User: The target is a DUF6894 domain-containing protein from Microvirga: MRCFFYLVNDQETILDDTGVEVADLETATVQARKAIAELRQDDEDALENWSGWRLDIVCPEGSLLHSLNLVATLH

The starting nanobody, numbered sequentially, is: EVQLVESGGGLVQPGGSLRLSCTTSTSGSFVYRGGWYRQAPGKQRELVASISLGGRAEYADSMKGRFTISRDNARNTVFLEMNNLTTEDTAVYYCNARILSFRSGVGGYWGQGTQVTVSS

Co-folded model of the target and the binder:
Amino acid sequence: MRCFFYLVNDQETILDDTGVEVADLETATVQARKAIAELRQDDEDALENWSGWRLDIVCPEGSLLHSLNLVATLH
Amino acid sequence: EVQLVESGGGLVQPGGSLRLSCTTSTSGSFVYRGGWYRQAPGKQRELVASISLGGRAEYADSMKGRFTISRDNARNTVFLEMNNLTTEDTAVYYCNARILSFRSGVGGYWGQGTQVTVSS
Repeated sequence: MRCFFYLVNDQETILDDTGVEVADLETATVQARKAIAELRQDDEDALENWSGWRLDIVCPEGSLLHSLNLVATLH
Repeated sequence: EVQLVESGGGLVQPGGSLRLSCTTSTSGSFVYRGGWYRQAPGKQRELVASISLGGRAEYADSMKGRFTISRDNARNTVFLEMNNLTTEDTAVYYCNARILSFRSGVGGYWGQGTQVTVSS
């Protein structure tokens, strides 16, 4: 299945126009958590910089499959 | 594939201003931190300013008050407004983009550089 990753806060949505081919939603969620962990390691101020942001996992039809809070996921 | 396109460099008189732009072409990836570095002849590349996706900016101490970094997330564009330029600001200015990809992870990319020359 193809999943899209959107970065969202109260003011804006940054769309993923390509997506990722994954076996299922669980696999997409694991990939998302791994990418967020890499982001945390690369950005020392990540908790402050990403406050209020979430990552939405979206299907090709536009339905929200899952949502991760970036700060909560990083703790 | 990631491509960075820099613009806005050139020749300017002391006391003048320039606005640099860096647009990141990417598919399925996000620029979570953008930055400007510079390298004068015979010197090492140094940070000028960087900005997070949420708009938090950092500046090298010598650039505070003269330079402003900003970004337009919808266009994946980072700007550097440079005011009160002096001959010591003459350098090649490089855009740097820190990319988050849910296919390949985190990586850093550099532009080809744009020349800024401050002379009478």

All structures, gains, losses and neutral effects here are computed, not measured.

In the first trial, do Y32F, L53A and R56T undermine binding? Binder Tyr32 touches target Leu39, Asp42 and Trp50; Leu53 meets target Ile14, Trp50 and Trp53; Arg56 salt-bridges target Glu48.

Reply: Yes, predicted binding falls. No reliable pose emerges, but removing tyrosine's hydroxyl, leucine's bulk and arginine's charge together probably sacrifices both packing and polar contacts.

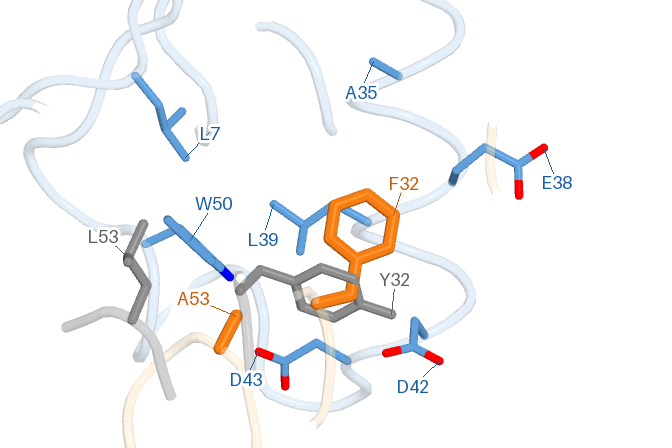
Y32F and L53A near target Asp42 and Trp50, with old side chains gray, new ones orange and target residues blue. These views use one predicted model apiece and draw its polar contacts as dashes; the description keeps to bonds found in a majority of the models.

User: Binder Ser27 hydrogen-bonds to target Thr18, Phe102 contacts target Phe5, Ala32, Ala35 and Leu55, and Arg103 grazes target Val20. With S27H, F102I and R103F, is binding stronger or weaker?

Reply: Neither; it is predicted to be about equal, so the parent sequence stays. Ile102 keeps most contacts, and Phe103 meets target Val20, Val22 and Gln31, perhaps offsetting lost hydrogen bonds to Thr18.

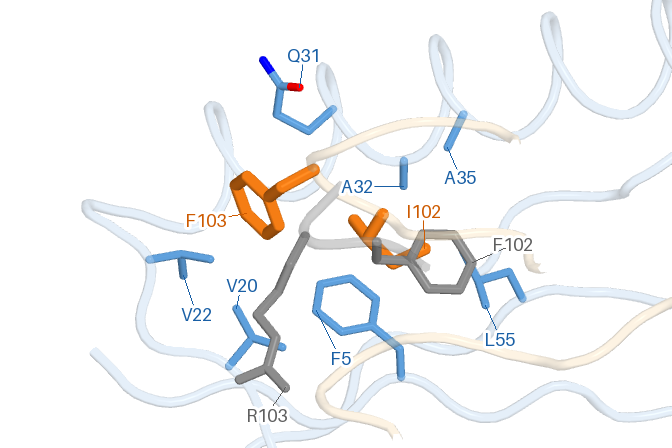
F102I and R103F near target Phe5, Val20 and Gln31.

User: Binder Gly28's backbone hydrogen-bonds to target Thr18, while Phe30 lies against target Leu7 and Ile14 through Asp16. Which way would G28K and F30K move binding?

Reply: Sharply downward, the predictions say. The pose is uncertain, but burying charged lysine among hydrophobic residues is probably costly.

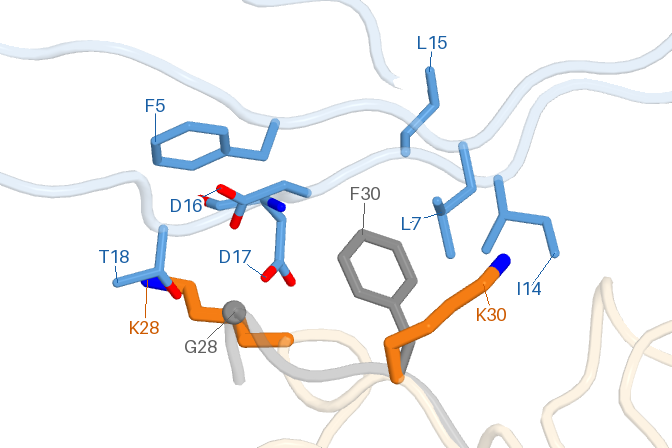
F30K and G28K laid onto the earlier pose, near target Leu7, Ile14 and Thr18.

User: F30W enlarges that same ring, and R98I removes a salt bridge to target Asp42. Is the binder likely to become stickier?

Reply: No, it is predicted to be less sticky. With no dependable pose, crowding and the lost charge are both plausible causes.

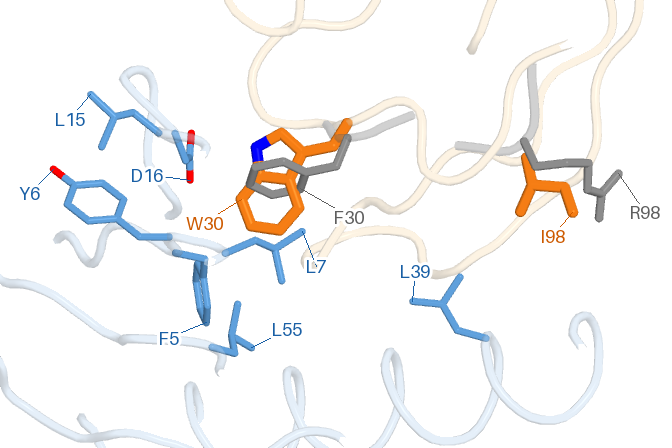
F30W and R98I near target Leu7 and Leu39.

User: Report the expected outcome of Y32D and L53I. Both old residues touch target Trp50, and the tyrosine hydrogen-bonds to target Asp42.

Reply: Predicted binding improves, making this the parent sequence. Asp32 hydrogen-bonds to target Trp50, Ile53 meets target Asn49, Trp50 and Trp53, and binder Arg98 gains hydrogen bonds to the target backbone. Together these may outweigh Asp32's repulsion from target Asp43.

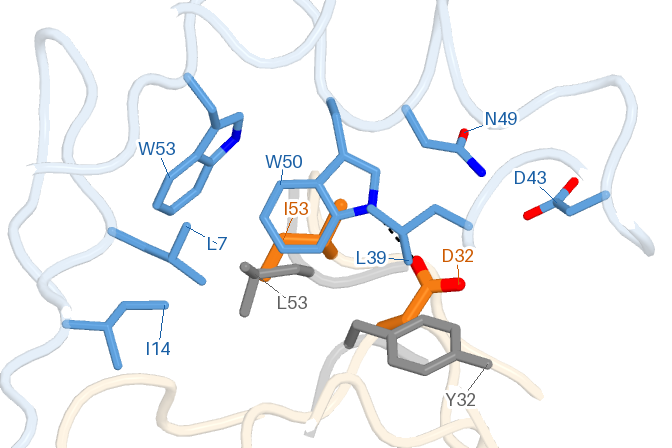
Y32D and L53I near target Asp43, Trp50 and Trp53.

User: Binder Phe30 now touches target Leu7 and Ile14, Gly54 skims target Asn49, and Phe102 retains its hydrophobic patch. Do F30Y, G54S and F102V undermine the parent sequence?

Reply: Yes, modelled binding weakens. Tyr30 hydrogen-bonds to target Phe5's backbone and Ser54 to target Asn49, but Val102 reaches only Phe5. Lost packing may dominate in this combination.

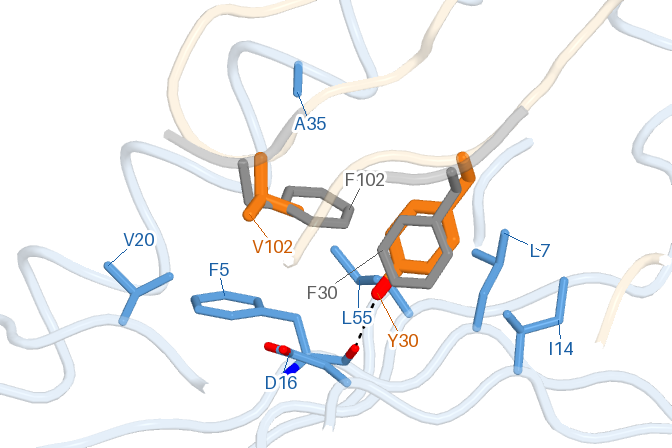
F102V and F30Y near target Phe5, Leu7 and Ala35.

User: F102M changes the residue on that patch, and G105S replaces a glycine brushing target Ala35 and Glu38. Stronger or weaker?

Reply: Weaker, as computed. Met102 keeps phenylalanine's partners and Ser105 hardly reaches target Glu38, so the contacts don't explain the drop.

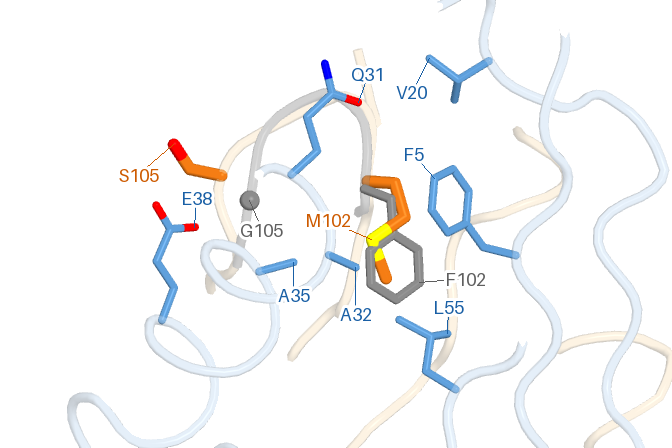
F102M and G105S near target Phe5, Ala35 and Glu38.

User: Binder Phe30 rests on target Leu7 and Ile14, Arg56 engages target Glu48 and Asn49, and Val106's backbone hydrogen-bonds to target Glu38. Where would F30L, R56N and V106P take binding?

Reply: Far downward in the predictions, leaving no trustworthy pose. Asparagine cannot form a salt bridge and proline lacks a backbone NH; either could matter, as could losing the aromatic ring.

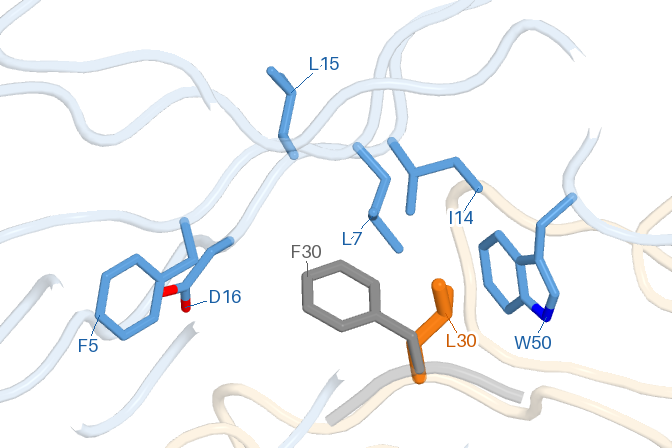
F30L near target Leu7 and Ile14.

User: Binder Gly28's backbone hydrogen-bonds to target Asp16, Ser52 grazes target Asn49, and Leu100 sits against target Ala35 and Leu39. Would G28T, S52E and L100Y make it stickier?

Reply: No, much weaker binding is expected, and the pose is unresolved. Tyrosine may crowd the target helix, while glutamate brings negative charge toward an acidic surface.

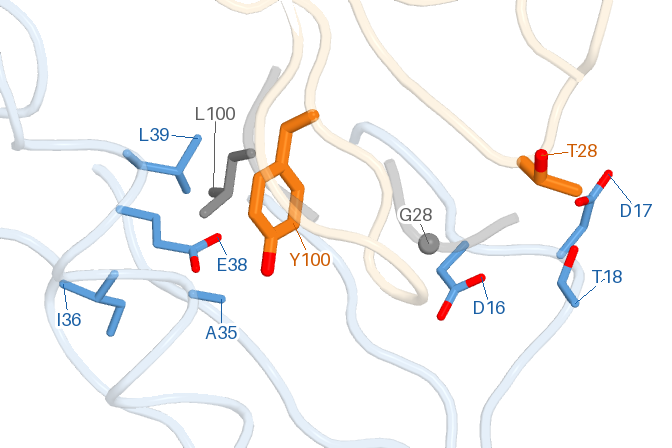
L100Y and G28T near target Asp16, Ala35 and Leu39.

User: Report the expected outcome of F30Y, G54S and G107H. Binder Phe30 contacts target Leu7 and Ile14, Gly54 skims target Asn49, and Gly107 has no consistent partner.

Reply: Binding is predicted to improve, and this becomes the parent sequence. Tyr30 keeps the ring's packing and hydrogen-bonds to target Phe5's backbone, Ser54 meets target Asn49, and His107 stays unengaged. The earlier trial with F30Y and G54S had F102V instead of G107H, so retaining Phe102 or an indirect histidine effect may explain the difference.

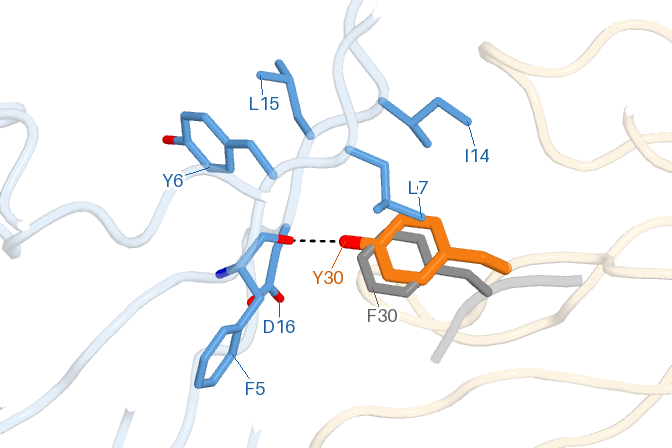
F30Y near target Phe5, Leu7 and Ile14.

User: Binder Ser52 grazes target Asn49, Ile53 contacts target Asn49, Trp50 and Trp53, and Arg56 pairs with target Glu48. Do S52Y, I53L and R56K undermine that arrangement?

Reply: Yes, computed binding declines. Tyr52 meets target Asn49 and Leu53 keeps both tryptophans, but Lys56 loses the salt bridge. Lysine may lack the reach or geometry of arginine's guanidinium group.

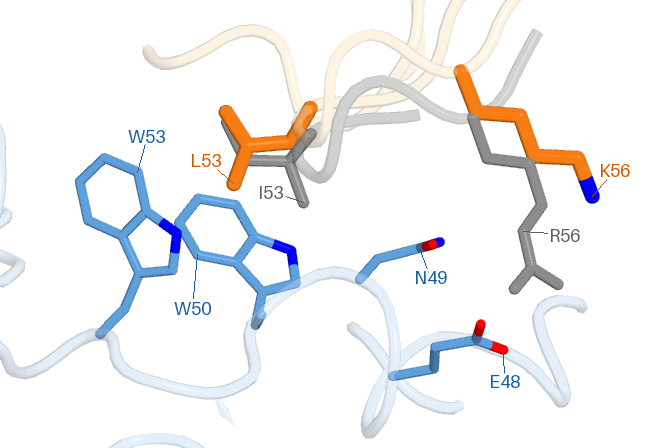
I53L and R56K near target Glu48, Trp50 and Trp53.

User: Binder Ser101 brushes target Ala35, and Arg103 touches target Val20 near the target's like-charged Arg2. With S101G and R103L, stronger or weaker?

Reply: Much weaker, by prediction, although Leu103 contacts target Phe5, Val20, Val22 and Gln31. Hydrogen bonds to target Asp17 and Glu12 vanish elsewhere. Glycine might loosen the loop, but the local contacts don't explain the loss.

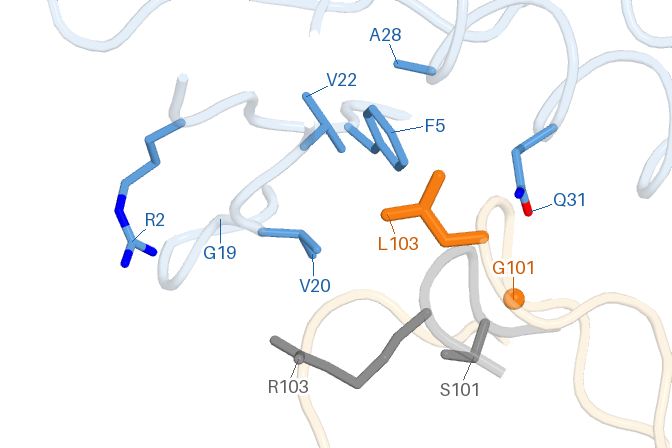
R103L and S101G near target Arg2, Val20 and Gln31.

User: Binder Asp32 hydrogen-bonds to target Trp50, Arg103 touches target Val20, and Val106 lies on target Glu38 and Leu39. Which way would D32W, R103S and V106N move binding?

Reply: Steeply downward, as modelled. Ser103 and Asn106 keep those contacts, while Trp32 reaches target Leu7 and Leu70 but loses the hydrogen bond. Its bulk may displace binder Ile53, which leaves target Asn49 and Trp50.

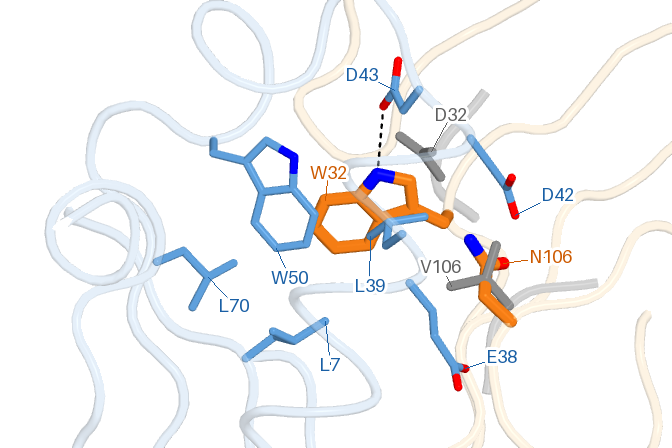
D32W and V106N near target Glu38, Leu39 and Trp50.

User: Binder Phe102 contacts target Phe5, Gln31, Ala32, Ala35, Ile36 and Leu55, while Gly108 has no stable partner. Would F102V and G108D make it stickier?

Reply: Yes, it is predicted to be stickier and becomes the parent sequence. Val102 keeps target Phe5, Ala32 and a backbone hydrogen bond to Gln31; Asp108 finds no lasting contact. Elsewhere, binder Thr26 meets target Thr18, and binder Arg98 shifts to target Asp42's backbone. Resettling may explain the gain, but valine also appears in a losing trial, so it cannot take sole credit.

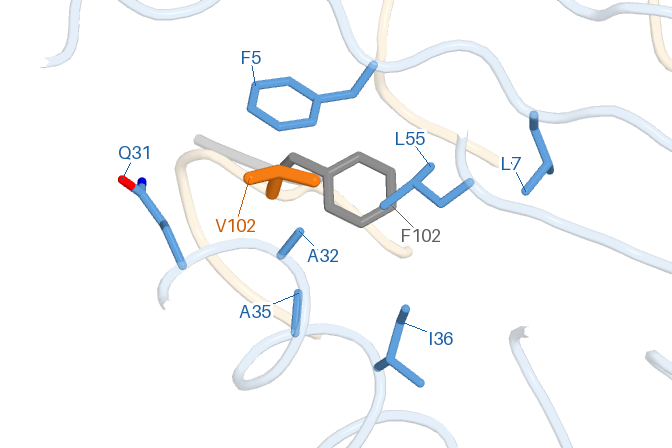
F102V near target Phe5, Gln31 and Ala32.

User: Report the expected outcome of Y30W and R56K. The tyrosine hydrogen-bonds to target Phe5's backbone, and the arginine pairs with target Glu48.

Reply: Predicted binding is greatly impaired. Trp30 touches target Phe5, Leu7, Ile14 and Leu55, but both polar links disappear, and extra packing apparently cannot replace them.

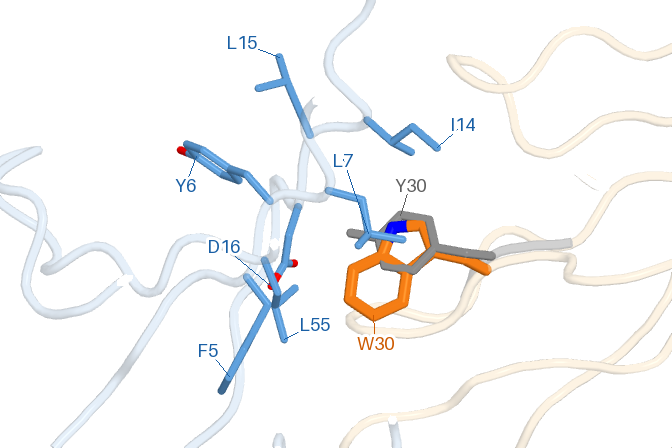
Y30W near target Phe5, Leu7 and Leu55.

User: Binder Ile53 contacts target Asn49, Trp50 and Trp53, and Gly105 skims target Glu38. Do I53L and G105A undermine binding?

Reply: Yes, severely in the predictions, with no credible pose. Leucine fits in the starting design, so the loop may need glycine at 105, though neither mutation is tested alone.

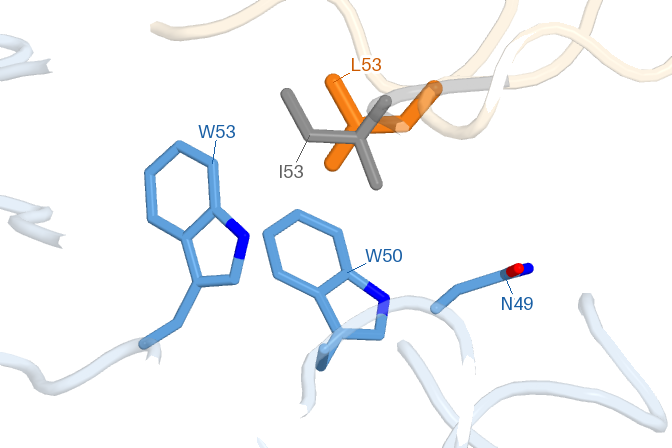
I53L near target Asn49, Trp50 and Trp53.

User: Which design is best overall?

Reply: The one carrying F30Y, Y32D, L53I, G54S, F102V, G107H and G108D. It has a confidently modelled interface and far better predicted binding than the start: EVQLVESGGGLVQPGGSLRLSCTTSTSGSYVDRGGWYRQAPGKQRELVASISISGRAEYADSMKGRFTISRDNARNTVFLEMNNLTTEDTAVYYCNARILSVRSGVHDYWGQGTQVTVSS

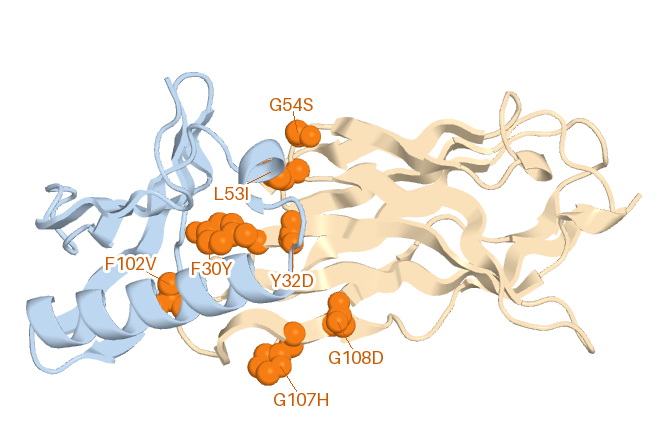
The final complex, with the target pale blue, the binder pale orange and changed side chains as orange spheres.

User: What does this target want from a binder?

Reply: The predictions favor hydrophobic packing secured by well-placed polar links. In CDR1, that means Tyr30, with its ring on target Leu7 and Ile14 and its hydroxyl at Phe5's backbone, and a small hydrogen-bond acceptor, Asp32, beside target Trp50. In CDR2, they favor branched Ile53 against the target's tryptophans and Arg56 opposite target Glu48. Framework Asn73 hydrogen-bonds to target Glu12.

In CDR3, Arg98 and hydrophobic Leu100 and Val106 line the target helix from Ala35 to Asp42. Binder position 102 takes a hydrophobic side chain against target Phe5, with the best size apparently depending on context.

The predictions disfavor variants with lysine, leucine or tryptophan at binder position 30, tryptophan at 32, tyrosine at 100, proline at 106, or replacements for Arg56 or Gly105. Because every trial combines mutations, these individual preferences remain inferences.